Biochemist: The target is an antitoxin from the Rhizobium/Agrobacterium group: MRTVMFSKARDELASLLDEVANDRTAIEIMRRDKASAILIDKREYEGMLETLYLMSTPANAKRLMDAIENANSGKVEYHDLID

The starting nanobody, numbered sequentially along its chain, is: QVQLVESGGGLVQPGGSLRLSCAASGSDFGPGSMGWYRQAPGKQRELVAHITLLGTTKYADSVKGRFTISRDNAKNTVYLQMNSLKPEDTAVYYCNEILTLYGLGISRPLRIPTSWGQGTQVTVSS

The two are predicted to dock like this:
Amino acid sequence: MRTVMFSKARDELASLLDEVANDRTAIEIMRRDKASAILIDKREYEGMLETLYLMSTPANAKRLMDAIENANSGKVEYHDLID
Amino acid sequence: QVQLVESGGGLVQPGGSLRLSCAASGSDFGPGSMGWYRQAPGKQRELVAHITLLGTTKYADSVKGRFTISRDNAKNTVYLQMNSLKPEDTAVYYCNEILTLYGLGISRPLRIPTSWGQGTQVTVSS
Repeated sequence: MRTVMFSKARDELASLLDEVANDRTAIEIMRRDKASAILIDKREYEGMLETLYLMSTPANAKRLMDAIENANSGKVEYHDLID
Repeated sequence: QVQLVESGGGLVQPGGSLRLSCAASGSDFGPGSMGWYRQAPGKQRELVAHITLLGTTKYADSVKGRFTISRDNAKNTVYLQMNSLKPEDTAVYYCNEILTLYGLGISRPLRIPTSWGQGTQVTVSS
């Protein structure tokens, strides 16, 4: 995970937003003597929240694990999401 | 077992409107991301709209501005409002769940649709 200082993030925010969207990687924004923050693509964030949601009940967690196992064995269709 | 039941199709004139419904059954089922697909005779099934758990929506270019996907999480139901219908929209419409996995070392979404239902026929003719 790449780290940038606040002053650079402030000056280059547009390019950093494009970077996380294009590369699907997170960027840490550091501040002097203050808490860091994470810049992350919205789609990555939503996907993590959906994964946590599905894991919150045994029935959904089982569906998720079965889907992962099927994907690892090649028994799935991959579909492009609409951008 | 999760069952998805499509309804609301029918015969409509060009320029007309229809509202499709997709109901999920099962006491423990709470769908994440959902998509509406369509399949015309002799063509491949295509994704026309999708909605995330948090309500973010996306549309195929062919339906943008005419179709609206929505969800009612309390009823486990997803809708497709279709306005300004064209003969090219004639197809069997299906809904399905989209399992989107991000973060955990996976750099691409993993889409594994559940079993397809029977769909609902939409016919747009003069």

Structural biologist: All structures and binding outcomes here are computer predictions, not measurements.

Biochemist: The first candidate makes the binder edits Asp28Trp, Leu54His and Glu97Arg. What happens?

Structural biologist: Asp28 rests on target Ala59, Leu54 grazes target Glu46 and Leu49, and Glu97 salt-bridges target Arg63. The set is computed to be unfavorable, so the starting design remains the template, the best so far. No reliable binding arrangement emerges, possibly because Arg97 repels Arg63.

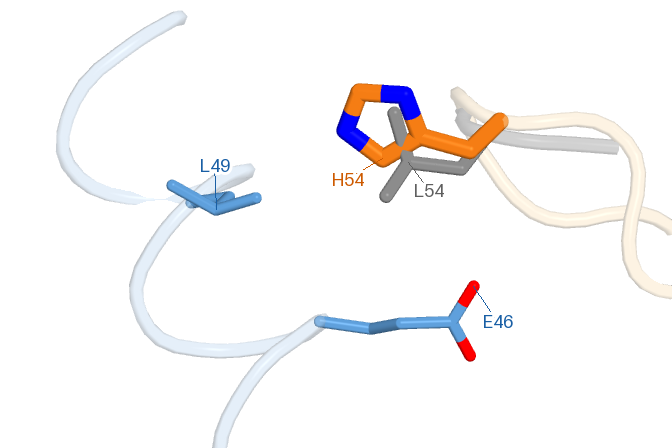
Leu54His overlaid on the template's pose near target Glu46 and Leu49, with the old side chain gray, the new orange and target residues blue. Only one of the repeated predictions is pictured each time, with dashes for its possible hydrogen bonds; the text goes by what most predictions agree on, which may be fewer bonds.

Biochemist: What about Leu101Phe and Arg111Tyr in CDR3?

Structural biologist: Leu101 contacts target Leu64 and Ile68; Arg111 lies against target His79 and Asp80, hydrogen-bonding the His79 backbone. Computed to be strongly favorable, this pair enters the template. Phe101 keeps both partners, while Tyr111 pairs backbone to backbone with His79 and adds target Leu81. The rings probably cover these hydrophobic patches better.

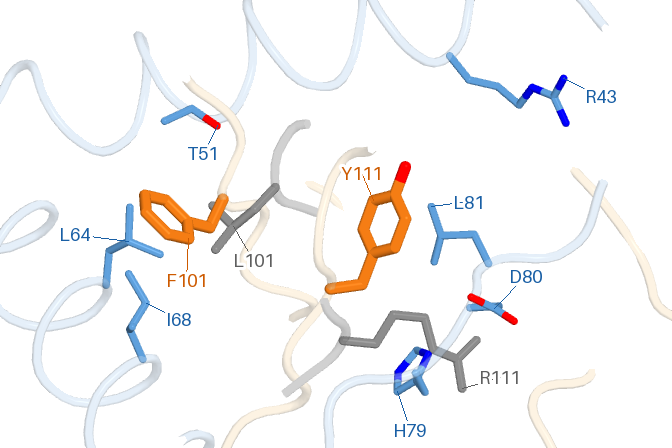
Leu101Phe and Arg111Tyr with target Leu64, Ile68, His79 and Leu81.

Biochemist: And His50Leu with Tyr59Asn in CDR2?

Structural biologist: His50 sits on target Leu81 and Ile82, and Tyr59 skims Ile82. The result is computed to be unfavorable. Leu50 retains only Leu81 and Asn59 has no lasting partner, so uncovering Ile82 may be the cost.

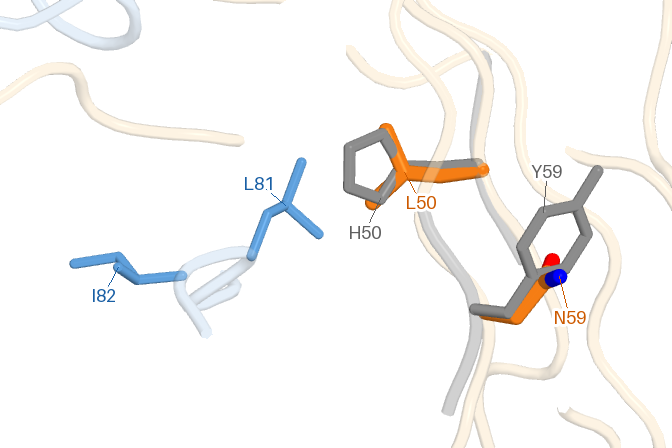
His50Leu and Tyr59Asn with target Leu81 and Ile82.

Biochemist: How do Pro31Ile and Leu99Trp fare?

Structural biologist: Pro31 meets target Tyr53, and Leu99 meets target Leu54 and Leu64. Together the edits are computed to be strongly unfavorable. Ile31 hardly reaches Tyr53; Trp99 adds target Glu50 and Arg63, but the binder shifts, losing contacts with target Leu49 and Ile82. Tryptophan may be too bulky here.

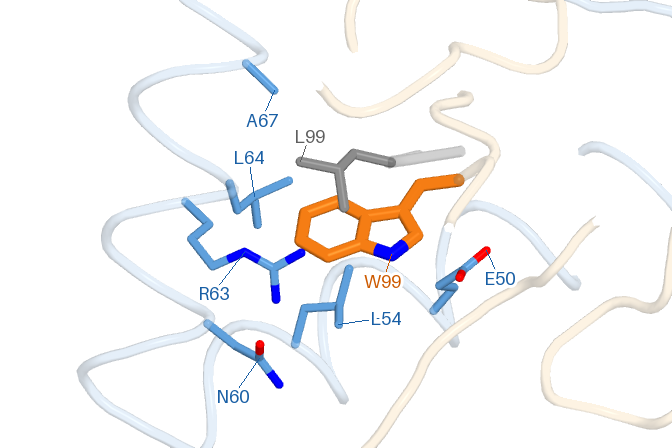
Leu99Trp with target Glu50, Leu54, Arg63 and Leu64.

Biochemist: What of Asp28Lys with Tyr102Asn?

Structural biologist: Asp28 touches target Ala59. Tyr102 covers target Glu44, Gly47 and Met48, hydrogen-bonding Glu44 and, through its backbone, target Thr51. This candidate is computed to be markedly unfavorable. Lys28 finds no stable contact, and Asn102 keeps the hydrogen bonds but loses Met48, suggesting the ring's packing matters.

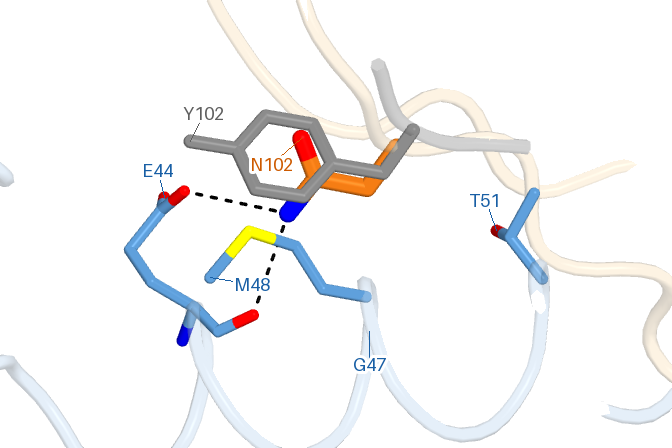
Tyr102Asn with target Glu44, Gly47, Met48 and Thr51.

Biochemist: Suppose Gly32Met, Leu99Tyr and Ile112Met come together?

Structural biologist: On the target, Gly32 brushes Glu50 and Tyr53, Leu99 contacts Leu54 and Leu64, and Ile112 nestles among Ala67, Ile68 and Tyr78. The trio is computed to be strongly unfavorable. The binder cannot be placed with confidence, so crowding at positions 32 and 99 is only a guess.

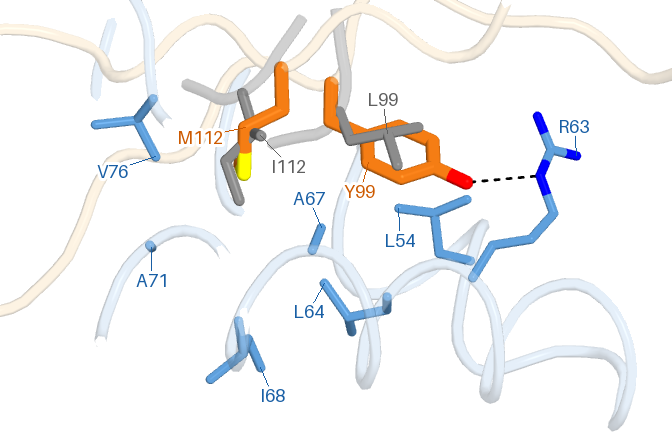
Leu99Tyr and Ile112Met with target Leu54, Leu64, Ala67 and Ile68.

Biochemist: And Asp28Thr with Tyr102Arg?

Structural biologist: Asp28 again leans on target Ala59, and Tyr102 on the target helix around Glu44. These edits are computed to be unfavorable. Thr28 loses its hold. Arg102 salt-bridges target Glu44 and Asp83 but approaches target Arg24 and Arg43, whose positive charges may offset that gain.

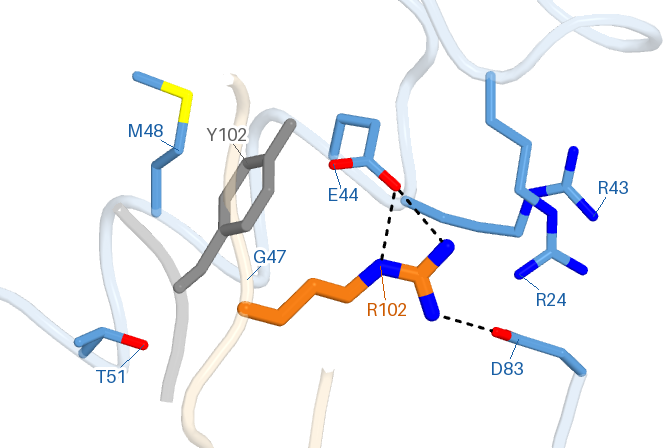
Tyr102Arg with target Arg24, Arg43, Glu44 and Asp83.

Biochemist: What do Asp28Tyr, Thr56Tyr and Tyr111Phe do?

Structural biologist: Asp28 contacts target Ala59, Thr56 hydrogen-bonds target Lys42 and Glu46, and Tyr111 follows target His79 to Leu81. The combination is computed to be highly unfavorable. Tyr28 moves to target Arg63, and Phe111 preserves the tyrosine's contacts. Tyr56 trades its hydrogen bonds for packing and binder Thr52 loses Glu46, so the damage probably lies in this polar cluster.

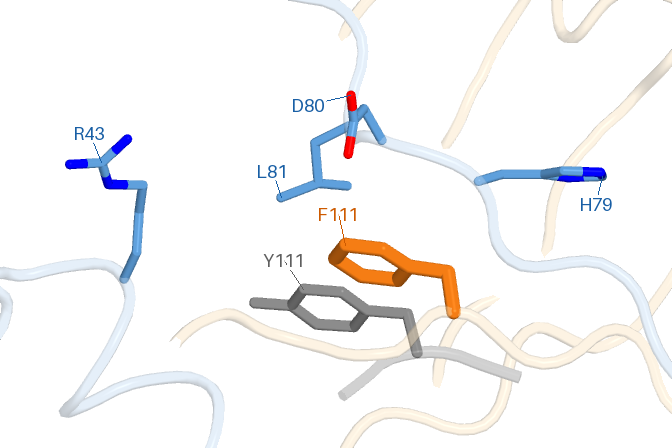
Tyr111Phe with target His79, Asp80 and Leu81.

Biochemist: How about Gly30Arg and Gly32Ala in CDR1?

Structural biologist: Both glycines graze target Tyr53, and Gly32 also skims target Glu50. The pair is computed to be favorable and joins the template. The Arg30 backbone hydrogen-bonds target Tyr53 and Asn60, while Ala32 settles against Glu50 and Tyr53, its methyl plausibly filling a small gap.

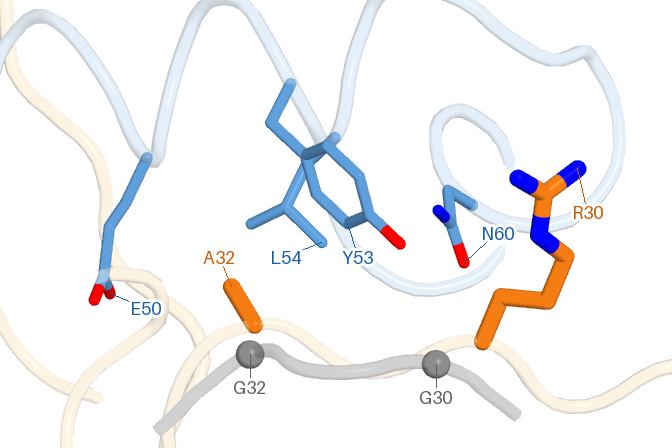
Gly30Arg and Gly32Ala with target Glu50, Tyr53 and Asn60.

Biochemist: What follows from Thr52His, Thr100Val and Ile112Trp?

Structural biologist: Thr52 hydrogen-bonds target Glu46, Thr100 does likewise with target Glu50 and Thr51, and Ile112 contacts target Ala67, Ile68, Val76 and Tyr78. Replacing all three is computed to be strongly unfavorable. No dependable complex emerges; lost hydroxyls and an oversized tryptophan could each contribute.

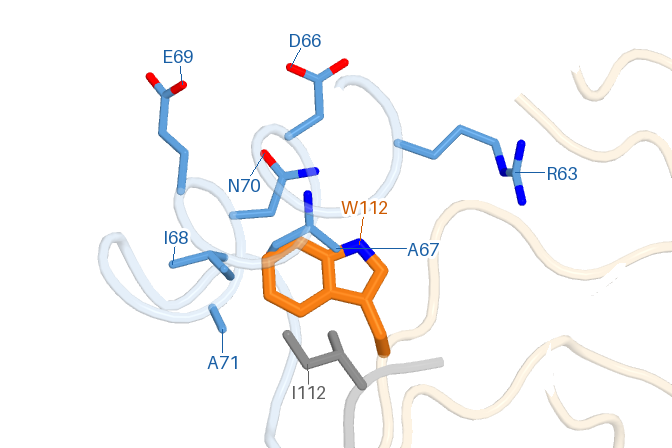
Ile112Trp overlaid on the template's pose near target Ala67, Ile68 and Ala71.

Biochemist: And Tyr59Met, Ile106Leu and Thr114Ser?

Structural biologist: Tyr59 just reaches target Ile82, and the other two lack consistent target partners. This set is computed to be favorable, and the template takes all three. The new residues stay equally peripheral. Binder Leu99 gains target Arg63, but the contacts don't clearly explain the improvement.

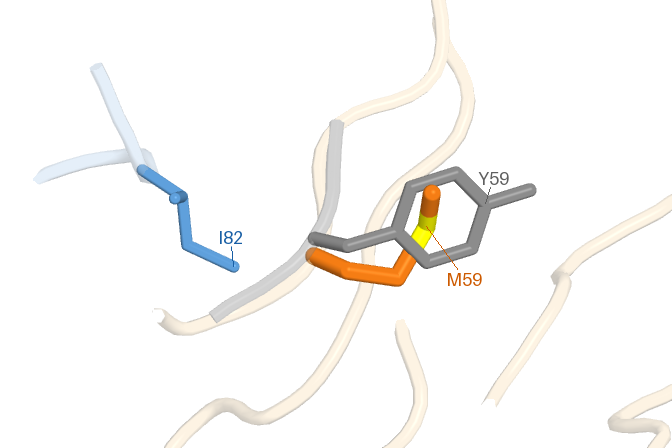
Tyr59Met with target Ile82.

Biochemist: What about Ala32Met, Leu54Phe and Ser107Met?

Structural biologist: Ala32 sits on target Glu50 and Tyr53, binder Leu54 on target Tyr45 and Leu49, and Ser107 brushes target Glu44. The outcome is computed to be strongly unfavorable. Phe54 exchanges Tyr45 for target Glu46 and Glu50, and Met107 stays marginal. Met32 moves to target Leu54 and binder Arg30 loses its hydrogen bonds, suggesting that bulk displaces CDR1.

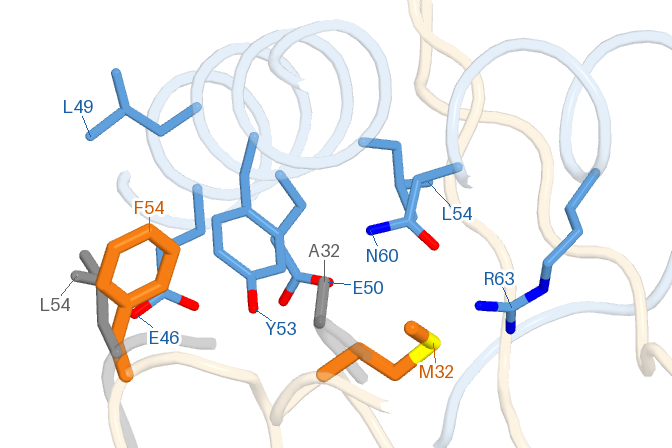
Ala32Met and Leu54Phe with target Glu46, Leu49, Glu50 and Leu54.

Biochemist: How do Asp28Gln, Pro31Ile and Ala32Tyr compare?

Structural biologist: Asp28 now only skims target Ala59 and Arg63, Pro31 skims target Tyr53 and Arg63, and Ala32 contacts target Glu50 and Tyr53. The edits are computed to be very unfavorable. Gln28 remains marginal, Ile31 meets Tyr53, and Tyr32 hydrogen-bonds target Asn60 and Arg63. Binder Arg30 again loses its bonds, so position 32 probably needs to stay small.

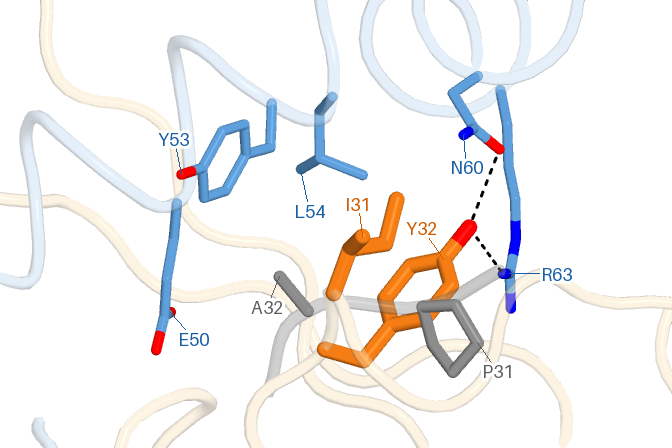
Pro31Ile and Ala32Tyr with target Tyr53, Asn60 and Arg63.

Biochemist: And Leu54Val with Tyr102Asp?

Structural biologist: Binder Leu54 covers target Tyr45 and Leu49, and Tyr102 covers target Glu44, Gly47 and Met48. This pairing is computed to be unfavorable. Val54 scarcely reaches the target, and Asp102 puts negative charge beside Glu44. Lost packing and repulsion may both count.

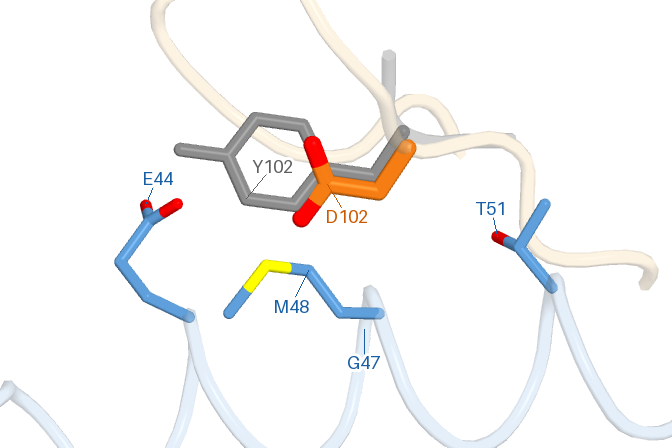
Tyr102Asp with target Glu44, Gly47 and Met48.

Biochemist: What if Leu54Val accompanies Pro113Arg instead?

Structural biologist: Binder Leu54 has the same partners, and Pro113 rests on target Val76 and His79. That version is computed to be strongly unfavorable. Val54 again falls short. Arg113 salt-bridges target Glu77, but both it and binder Ile112 lose Val76, a loss the new bridge apparently cannot repay.

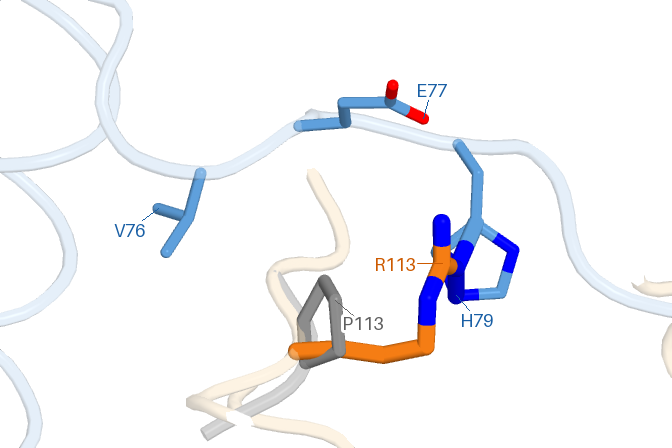
Pro113Arg with target Val76, Glu77 and His79.

Biochemist: How about Arg30His with Ala32Gly?

Structural biologist: The Arg30 backbone bonds to target Tyr53 and Asn60, and Ala32 touches target Glu50 and Tyr53. The change is computed to be unfavorable. His30 keeps Tyr53 but loses Asn60, and Gly32 makes little contact, consistent with a useful methyl, though neither edit is isolated.

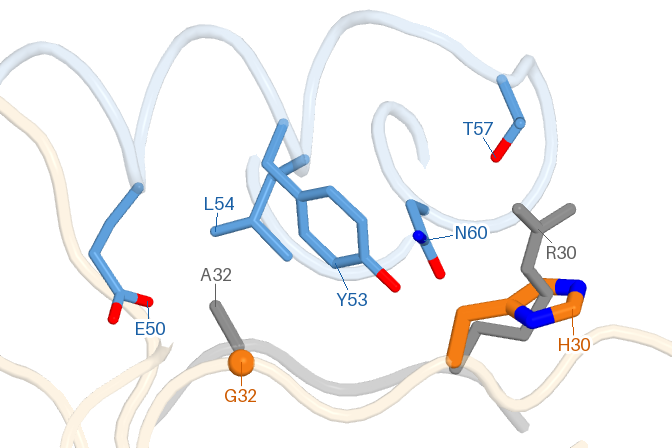
Arg30His and Ala32Gly with target Glu50, Tyr53 and Asn60.

Biochemist: Which design is best overall?

Structural biologist: The template carrying Gly30Arg, Gly32Ala, Tyr59Met, Leu101Phe, Ile106Leu, Arg111Tyr and Thr114Ser. Its interface is confidently modelled, and against the start it is computed to be strongly favorable: QVQLVESGGGLVQPGGSLRLSCAASGSDFRPASMGWYRQAPGKQRELVAHITLLGTTKMADSVKGRFTISRDNAKNTVYLQMNSLKPEDTAVYYCNEILTFYGLGLSRPLYIPSSWGQGTQVTVSS

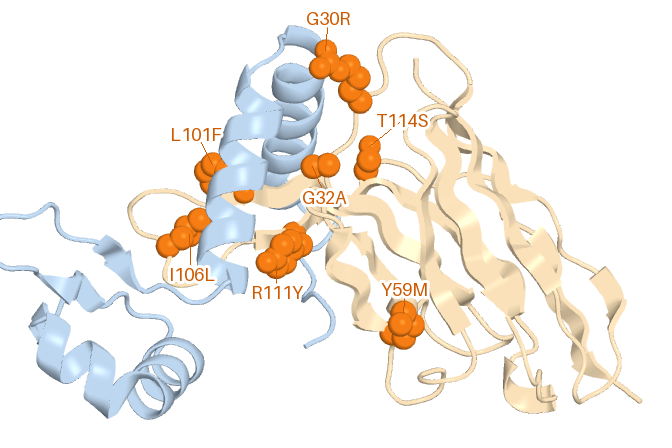
The whole complex, with the target pale blue, the binder pale orange and side chains that differ from the start as orange spheres.

Biochemist: So what does this target want from a binder?

Structural biologist: The predictions favor a largely hydrophobic CDR3: Leu99, Phe101 and Ile112 against target Leu54, Leu64 and Ile68, Tyr102 along the target helix at Glu44 and Met48, and Tyr111 and Pro113 on the target loop from Val76 to Leu81. Binder His50 extends that coverage to target Ile82, while binder Leu54 covers target Tyr45 and Leu49.

They also favor small hydroxyl side chains at binder positions 33, 52, 56 and 100, facing target Glu46 and Glu50, along with Glu97 opposite target Arg63 and a compact Ala32 alongside Arg30.

They discourage bulk at binder positions 32, 56 and 99, shortening at 54, charge at 102, and trading packing for salt bridges. Since the edits always come in groups, each single-position preference remains an inference.